The target was the flagellar assembly factor FliW from Spirochaetales.

Target sequence: MDSEVNTNEILSDGNKSVLHFPRGLYGFENHTDFILSESEYKPFMWLQSASEKSLSFLTVDPFLFFPDYELDVDDESIKDIGVKDASDVLVISIVTLSSKDNYTHITANLQGPLIINKNNKKGMQIVLPDPRWSTKHDLLQKNDSRSRTC

Starting minibinder: MSREERLRRRFERRLRRFEREFKREAEEQKEEVREEFGEEAAEIFEAFFEKLFEKLYLKLLSEYLMFMKPRKVRFERLGGGRLRIFGEPYRNQ

Here is the predicted structure of the unmutated complex.
């Protein structure tokens, strides 16, 4: 039984973690230091720029919502942040609330996930070429994994 | 239909009902504020209710999601310098 394997999650202790993104985030390349912290709304987390307090993102572990989600990446890319095996890794996706058809929708950017090395606190945002993953994947709608166009 | 899909649909209906009722009540109260205190006060009131709505929306979603199980990150080597990162359920006993 290993129901508690790797419980040393950045957010499990309720503290803030300072993360370093050497190349920033897309559209925010000038921001390399972020603070990841628990929100009062588990499982959501705040990712806030250390240098610009008005810049913050709501984030979530995408595997909670999308069991078929997978990232096909270049092994060399994640070695740049020191990742050696799966136990080093936290994956998060930026989440957005928006109105559509008179209803609020909550979506995750599955095309541009953040990969974080839990040990050295370095992270990177990558872009996935797989057309299954979009920038606005609805957290509450059933996924149509086989019939996507493009 | 799976148990998970039934729970999701039930939650989605509750969430949409909450949103409709919240927005209807917020609009009624905004109109009362406008009539008593003017347009500027009504705009401040609206901004407050938008923030309140987002907080309540996330709280409801959080309570629904408390039943979801975290997944263990796994690697699969694909060859050619490629790596697949995915989530695997933790196994019970």
């Amino acid at each position: 039984m290993d129901s508690e394997v790797n419980t040393n999650e950045i957010l499990s202790d309720g503290n803030k973690s300072v993360l370093h993104f050497p190349r920033g985030l897309y559209g925010f390349e000038n921001h390399t230091d972020f603070i990841l912290s628990e929100s009062e709304y588990k499982p959501f987390m705040w990712l806030q720029s250390a240098s610009e307090k008005s810049l913050s993102f709501l984030t979530v572990d995408p595997f909670l919502f999308f069991p078929d989600y997978e990232l096909d990446v270049d092994d060399e890319s994640i070695k740049d942040i020191g990742v050696k095996d799966a136990s080093d890794v936290l994956v998060i996706s930026i989440v957005t609330l928006s109105s559509k058809d008179n209803y609020t929708h909550i979506t995750a950017n599955l095309q541009g996930p953040l990969i974080i090395n839990k040990n050295n606190k370095k992270g990177m945002q990558i872009v996935l070429p797989d057309p299954r993953w979009s920038t606005k994947h609805d957290l509450l709608q059933k996924n149509d994994s086989r019939s996507r166009t493009c | 239909m799976s148990r998970e899909e039934r729970l999701r649909r039930r939650f989605e209906r509750r969430l949409r009902r909450f949103e409709r009722e919240f927005k209807r009540e917020a609009e009624e109260q905004k109109e009362e504020v406008r009539e008593e205190f003017g347009e500027e006060a009504a705009e401040i009131f609206e901004a407050f209710f938008e923030k309140l709505f987002e907080k309540l929306y996330l709280k409801l979603l959080s309570e629904y999601l408390m039943f979801m199980k975290p997944r263990k990150v796994r690697f699969e080597r694909l060859g050619g310098g490629r790596l697949r990162i995915f989530g695997e359920p933790y196994r019970n006993q």

All structures and outcomes here came from comparing computed models of the interface, and none was measured.

## Variant 1

The mutations were arginine in place of Glu4 and isoleucine in place of Glu12, both in the binder's first helix, where neither glutamate had steady target contact. This variant ranked higher and became the best design so far. Ile12 settled against the target's Leu140, while Arg4 found no steady partner. The added hydrophobic contact is a plausible cause, though neither mutation was tested alone.

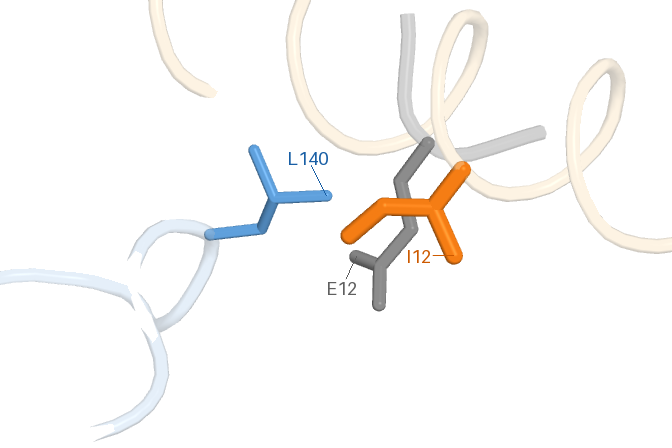
Isoleucine in place of Glu12 near target Leu140, with the old side chain gray, the new one orange and the target blue. Dashes in these pictures mark polar contacts in a single prediction; some don't hold up in repeat predictions, and the text doesn't count them.

## Variant 2

Next came arginine in place of Lys23, which grazed target Asn102, and valine in place of Leu83, which touched target Ile78 and paired backbones with target Val73. Predicted binding was about the same, so neither was kept. Arg23 brushed target Thr104, and Val83 touched target Asp75. The backbone pairing survived, which may explain why the smaller side chain was tolerated.

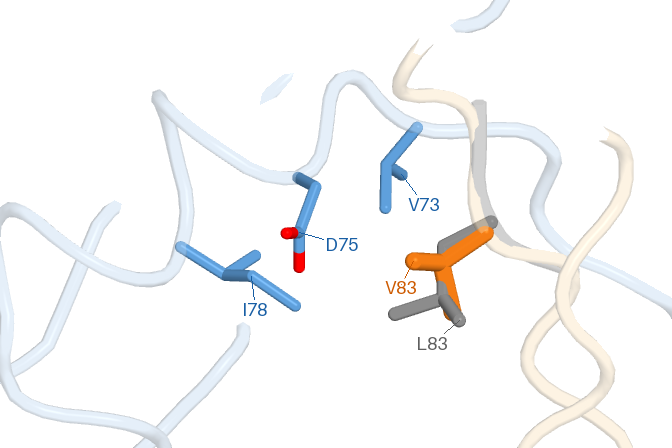
Valine in place of Leu83, with target Val73, Asp75 and Ile78.

## Variant 3

This variant put phenylalanine in place of Leu15 and arginine in place of Lys55. The originals only skimmed the target's Leu140 and Tyr41, respectively. The pair was predicted to weaken binding and was dropped. Both new residues made fuller contact with those partners, but binder Phe11 left Leu140, and binder Ser62 lost its hydrogen bond to target Lys42. The extra bulk may have displaced useful neighbours.

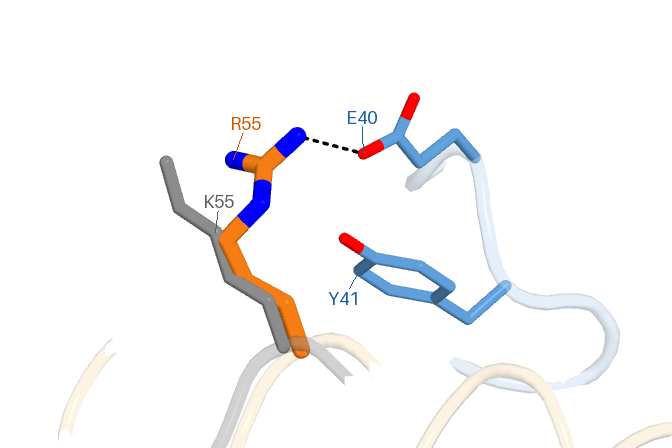
Arginine in place of Lys55, beside target Glu40 and Tyr41.

## Variant 4

The mutations were arginine in place of Lys23, isoleucine in place of Leu61, lysine in place of Tyr64 and alanine in place of Gly81. Leu61 and Tyr64 had shared target Leu140, and Gly81 had a backbone bond to target Asp75. The ranking hardly moved, and variant 1 stayed the best design so far. Lys64 lost steady contact, Ile61 added target Phe44, and Ala81 preserved the backbone bond, so gain and loss may have cancelled.

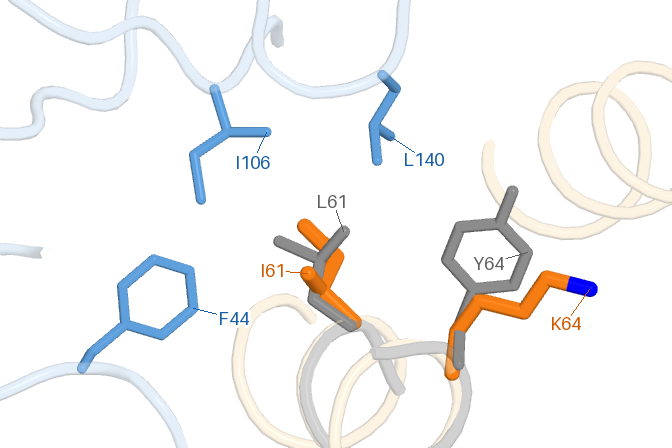
Isoleucine in place of Leu61 and lysine in place of Tyr64, with target Phe44, Ile106 and Leu140.

## Variant 5

Here phenylalanine stood in place of Tyr57, valine in place of Leu61, proline in place of Lys69 and serine in place of Gly87. Tyr57 had hydrogen-bonded to the target's Thr104 backbone, Leu61 had touched its Ile106 and Leu140, and the others made only glancing contact. By the model, binding was about as likely as before, and nothing was carried forward. Phe57 lacked the hydrogen bond but added target Ile106, while Val61 reached target Phe44. Hydrophobic contact perhaps made up for the missing hydroxyl.

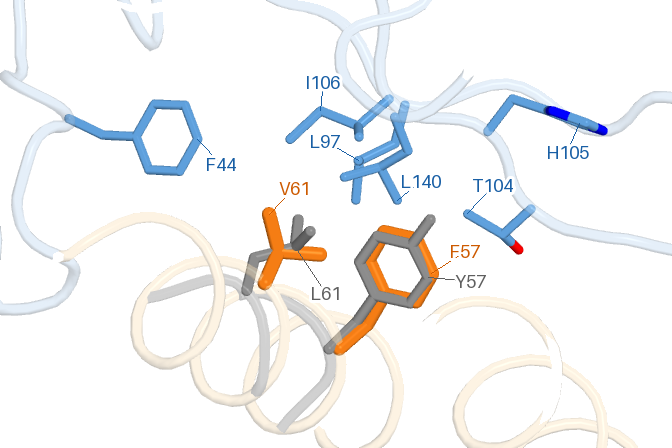
Phenylalanine in place of Tyr57 and valine in place of Leu61, with target Phe44, Leu97, Thr104, Ile106 and Leu140.

## Variant 6

This set had tryptophan in place of Phe53, methionine in place of Phe75, leucine in place of Arg84 and glutamate in place of Tyr90. Phe53 had touched target Thr104, Phe75 had covered the patch around target Val89, and Arg84 had salt bridges to target Glu70 and Asp72. The variant ranked about level and was set aside. The salt bridges vanished and Met75 missed Val89, but Trp53 hydrogen-bonded to Thr104, possibly compensating.

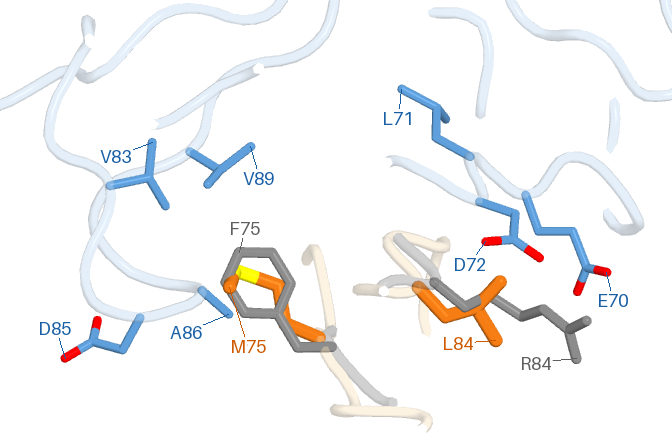
Methionine in place of Phe75 and leucine in place of Arg84, with target Glu70, Asp72, Val83, Ala86 and Val89.

## Variant 7

Glycine went in place of Leu15, tyrosine in place of Lys59, histidine in place of Gly81 and phenylalanine in place of Tyr90. The main existing contacts were Lys59 with target Tyr41 and Gly81 with target Asp75. The model made this variant less likely to bind, and it was discarded. Both contacts persisted, but binder Tyr57 lost its bond to target Thr104. Glycine tends to destabilize helices, so a looser first helix is one possible reason.

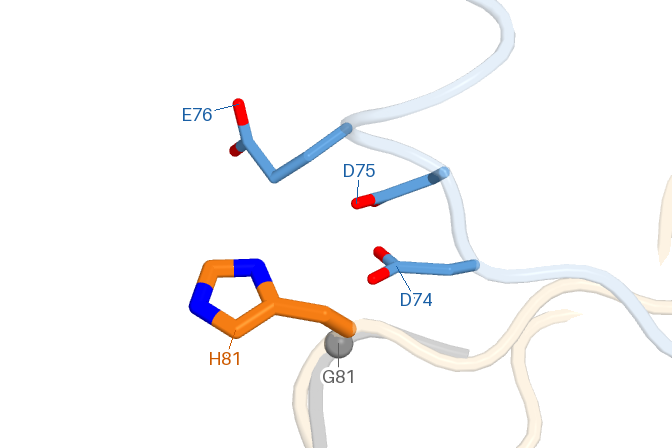
Histidine in place of Gly81, near target Asp74, Asp75 and Glu76.

## Variant 8

The mutations were glutamate in place of Arg16, leucine in place of Met68, asparagine in place of Gly87 and histidine in place of Tyr90. Arg16 had rested on target Tyr103, and Met68 on target Leu64 and Phe65. The combination ranked lower and was not kept. Asn87 hydrogen-bonded to the target backbone at Phe63 and Pro67, but binder Arg71 lost contact with those same residues. That trade may have been costly, as may the charge reversal at position 16.

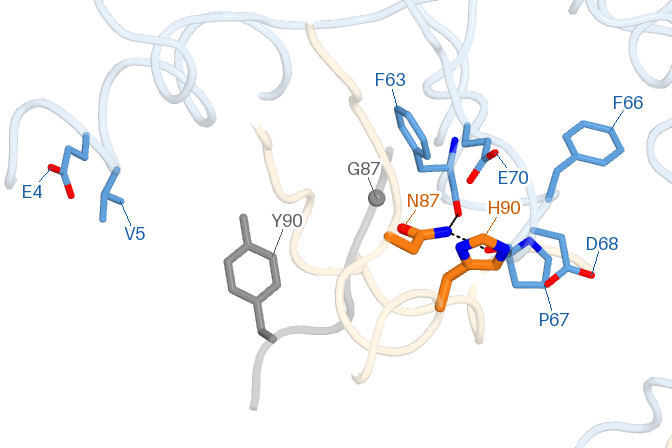
Asparagine in place of Gly87 and histidine in place of Tyr90, with target Glu4, Val5, Phe63 and Pro67.

## Variant 9

This variant had aspartate in place of Glu19 and glycine in place of Lys69. Glu19 had lain against target Tyr103 and Thr104, hydrogen-bonding to the threonine's backbone and side chain, while Lys69 merely brushed target Leu64. The pair was predicted to impair binding severely and was rejected. Asp19 kept the hydrogen bonds, but both it and binder Arg20 lost Tyr103. Aspartate is one methylene shorter, so reaching Thr104 may have shifted the helix, though a more flexible loop at Gly69 could also have contributed.

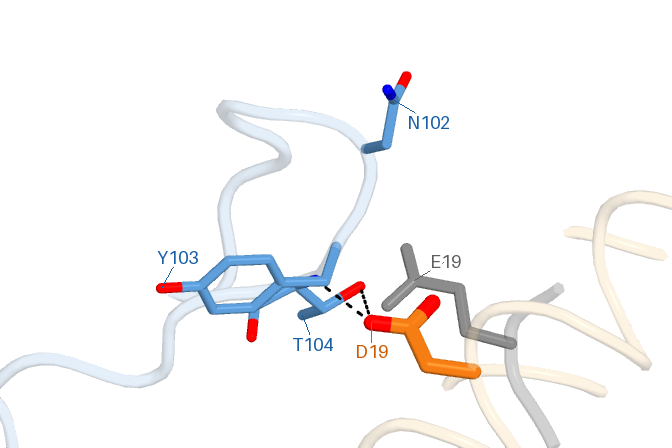
Aspartate in place of Glu19, with target Asn102, Tyr103 and Thr104.

## Variant 10

Arginine in place of Lys23, near target Asn102, was paired with threonine in place of Arg71, which had lain across target Phe63 and Pro67. Predicted binding was essentially unchanged, leaving variant 1 the best design so far. Arg23 hydrogen-bonded to target Thr104 and Thr71 to target Asp61. Hydrophobic contacts lost by binder Val73 and Ile85 may have offset these gains.

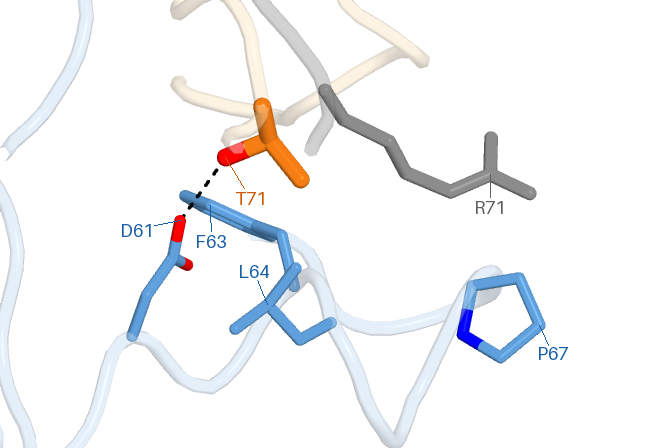
Threonine in place of Arg71, with target Asp61, Phe63, Leu64 and Pro67.

## Variant 11

This set put glutamine in place of Lys59, valine in place of Leu61, alanine in place of Ser62 and lysine in place of Arg84. Lys59 and Ser62 had touched target Tyr41, with Ser62 also bonding to the target's Lys42 backbone. Leu61 had contacted target Ile106 and Leu140, and Arg84 target Glu70 and Asp72. The set was predicted to strengthen binding and became the best design so far.

Val61 and Ala62 both reached target Phe44, Gln59 stayed on Tyr41, and Lys84 kept only the Glu70 salt bridge. Binder Arg4 now bonded to the target's Leu64 backbone and touched its Pro67. Small nonpolar side chains may have seated the second helix better against the aromatic rings. Valine had brought no net gain among variant 5's mutations, so it cannot be credited alone.

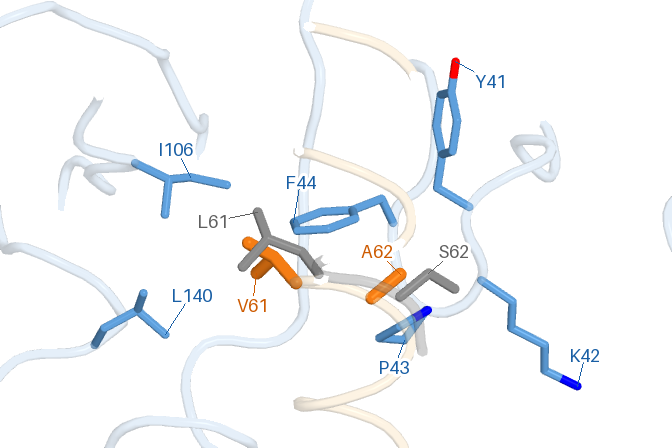
Alanine in place of Ser62 and valine in place of Leu61, with target Tyr41, Lys42, Phe44, Ile106 and Leu140.

## Variant 12

On that new background came arginine in place of Met66, which had touched target Lys42 and Pro43, and leucine in place of binder Val73, which had touched target Val89. The ranking was similar, and neither was retained. Arg66 bonded to the Lys42 backbone but gave up Pro43, while Leu73 added target Phe63, apparently an even exchange.

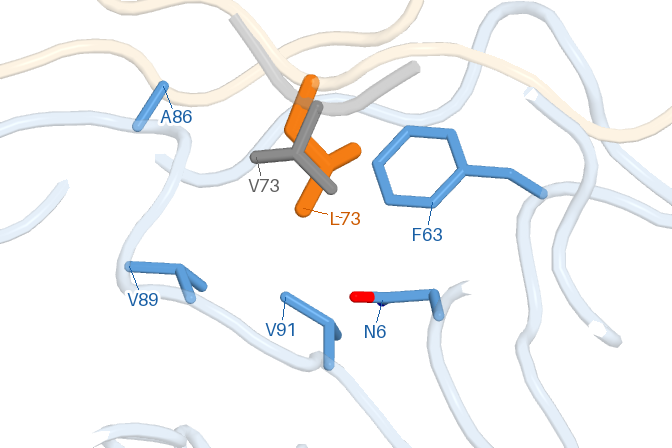
Leucine in place of binder Val73, with target Phe63, Ala86, Val89 and Val91.

## Variant 13

The mutations were aspartate in place of Glu19, arginine in place of Lys55, isoleucine in place of Arg77 and serine in place of Phe86. Glu19 had held target Tyr103 and Thr104, Lys55 had touched target Tyr41, and Arg77 had formed a salt bridge with target Asp75. By the model, this variant was far less likely to bind, and it was dropped. Asp19 lost the bond to Thr104's side chain and Ile77 had no steady contact, although Arg55 gained a salt bridge to target Glu40. Another large fall with Asp19 suggested that glutamate's reach mattered, without isolating it.

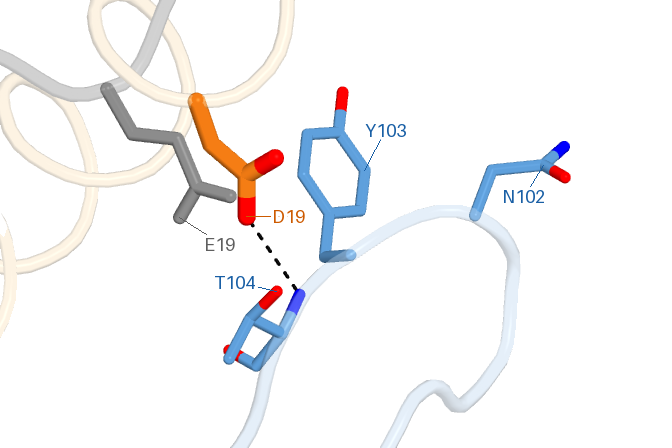
Aspartate in place of Glu19, beside target Asn102, Tyr103 and Thr104.

## Variant 14

Tyrosine went in place of Arg16, which had rested on target Tyr103, and glutamate in place of Lys69, which had grazed target Leu64. Binding was predicted to weaken, so neither was kept. Both positions retained their partners, but binder Arg20 left Tyr103 and binder Arg4 lost its target contacts. The cost may therefore have been indirect, through a shift of the first helix.

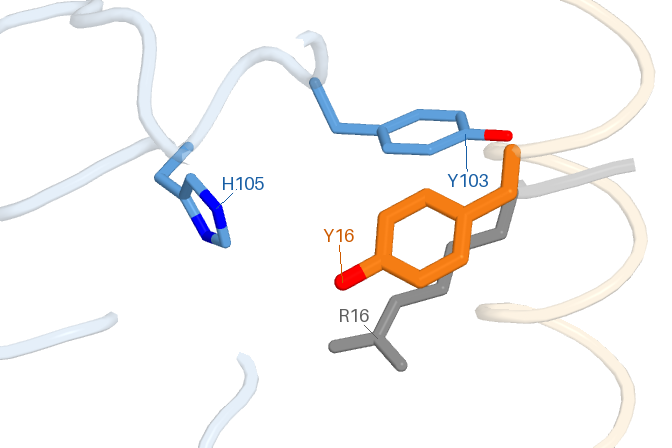
Tyrosine in place of Arg16, with target Tyr103 and His105.

## Variant 15

This variant carried methionine in place of Leu15, tyrosine in place of Arg16, isoleucine in place of Leu58 and glycine in place of Phe86. Binder Leu58 had nestled among the target's Tyr41, Leu58 and Leu97, Arg16 had touched target Tyr103, and the others made only light contact. It ranked lower and was discarded. Ile58 added target Phe44 and Tyr16 bonded to target Gln141, yet binder Arg4 and Glu5 lost their contacts. As in variant 14, Tyr16 may have disturbed the first helix, though glycine in a strand could also have hurt.

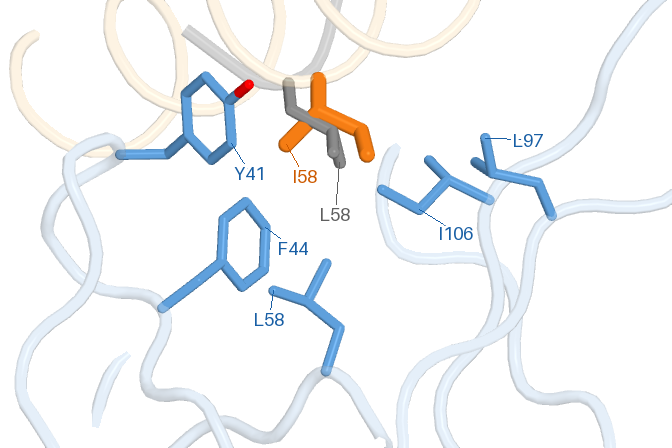
Isoleucine in place of binder Leu58, with target Tyr41, Phe44, Leu58, Leu97 and Ile106.

## What the predictions favored

Variant 11 was the best overall, ranking above the start with a confidently predicted interface. It carried Arg4, Ile12, Gln59, Val61, Ala62 and Lys84.

Final sequence: MSRRERLRRRFIRRLRRFEREFKREAEEQKEEVREEFGEEAAEIFEAFFEKLFEKLYLQLVAEYLMFMKPRKVRFERLGGGRLKIFGEPYRNQ

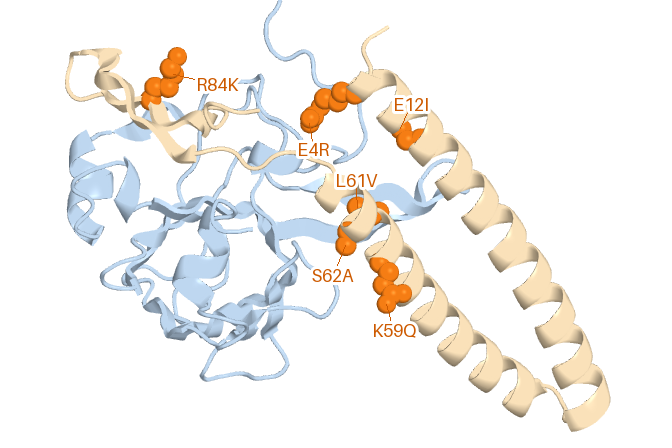
The final complex, with the target pale blue, the binder pale orange and the side chains that differ from the start as orange spheres.

In the binder's first helix, the predictions favored a hydrophobic residue at 12 against target Leu140, glutamate at 19 reaching target Thr104, and arginines at 16 and 20 on target Tyr103. In the second, they favored an aromatic residue at 57, leucine at 58, and small nonpolar residues at 61 and 62 against target Phe44. Binder positions 81, 83 and 85 paired backbones with target Asp75, Val73 and Leu71, and this region tolerated several side-chain changes.

The clearest thing to avoid was aspartate at 19. Replacing Leu15 or Arg16, or putting arginine at 55, also accompanied weaker predicted binding each time, though always alongside other mutations. Overall, the predictions favored adding nonpolar contact while preserving the first helix's hold on the target.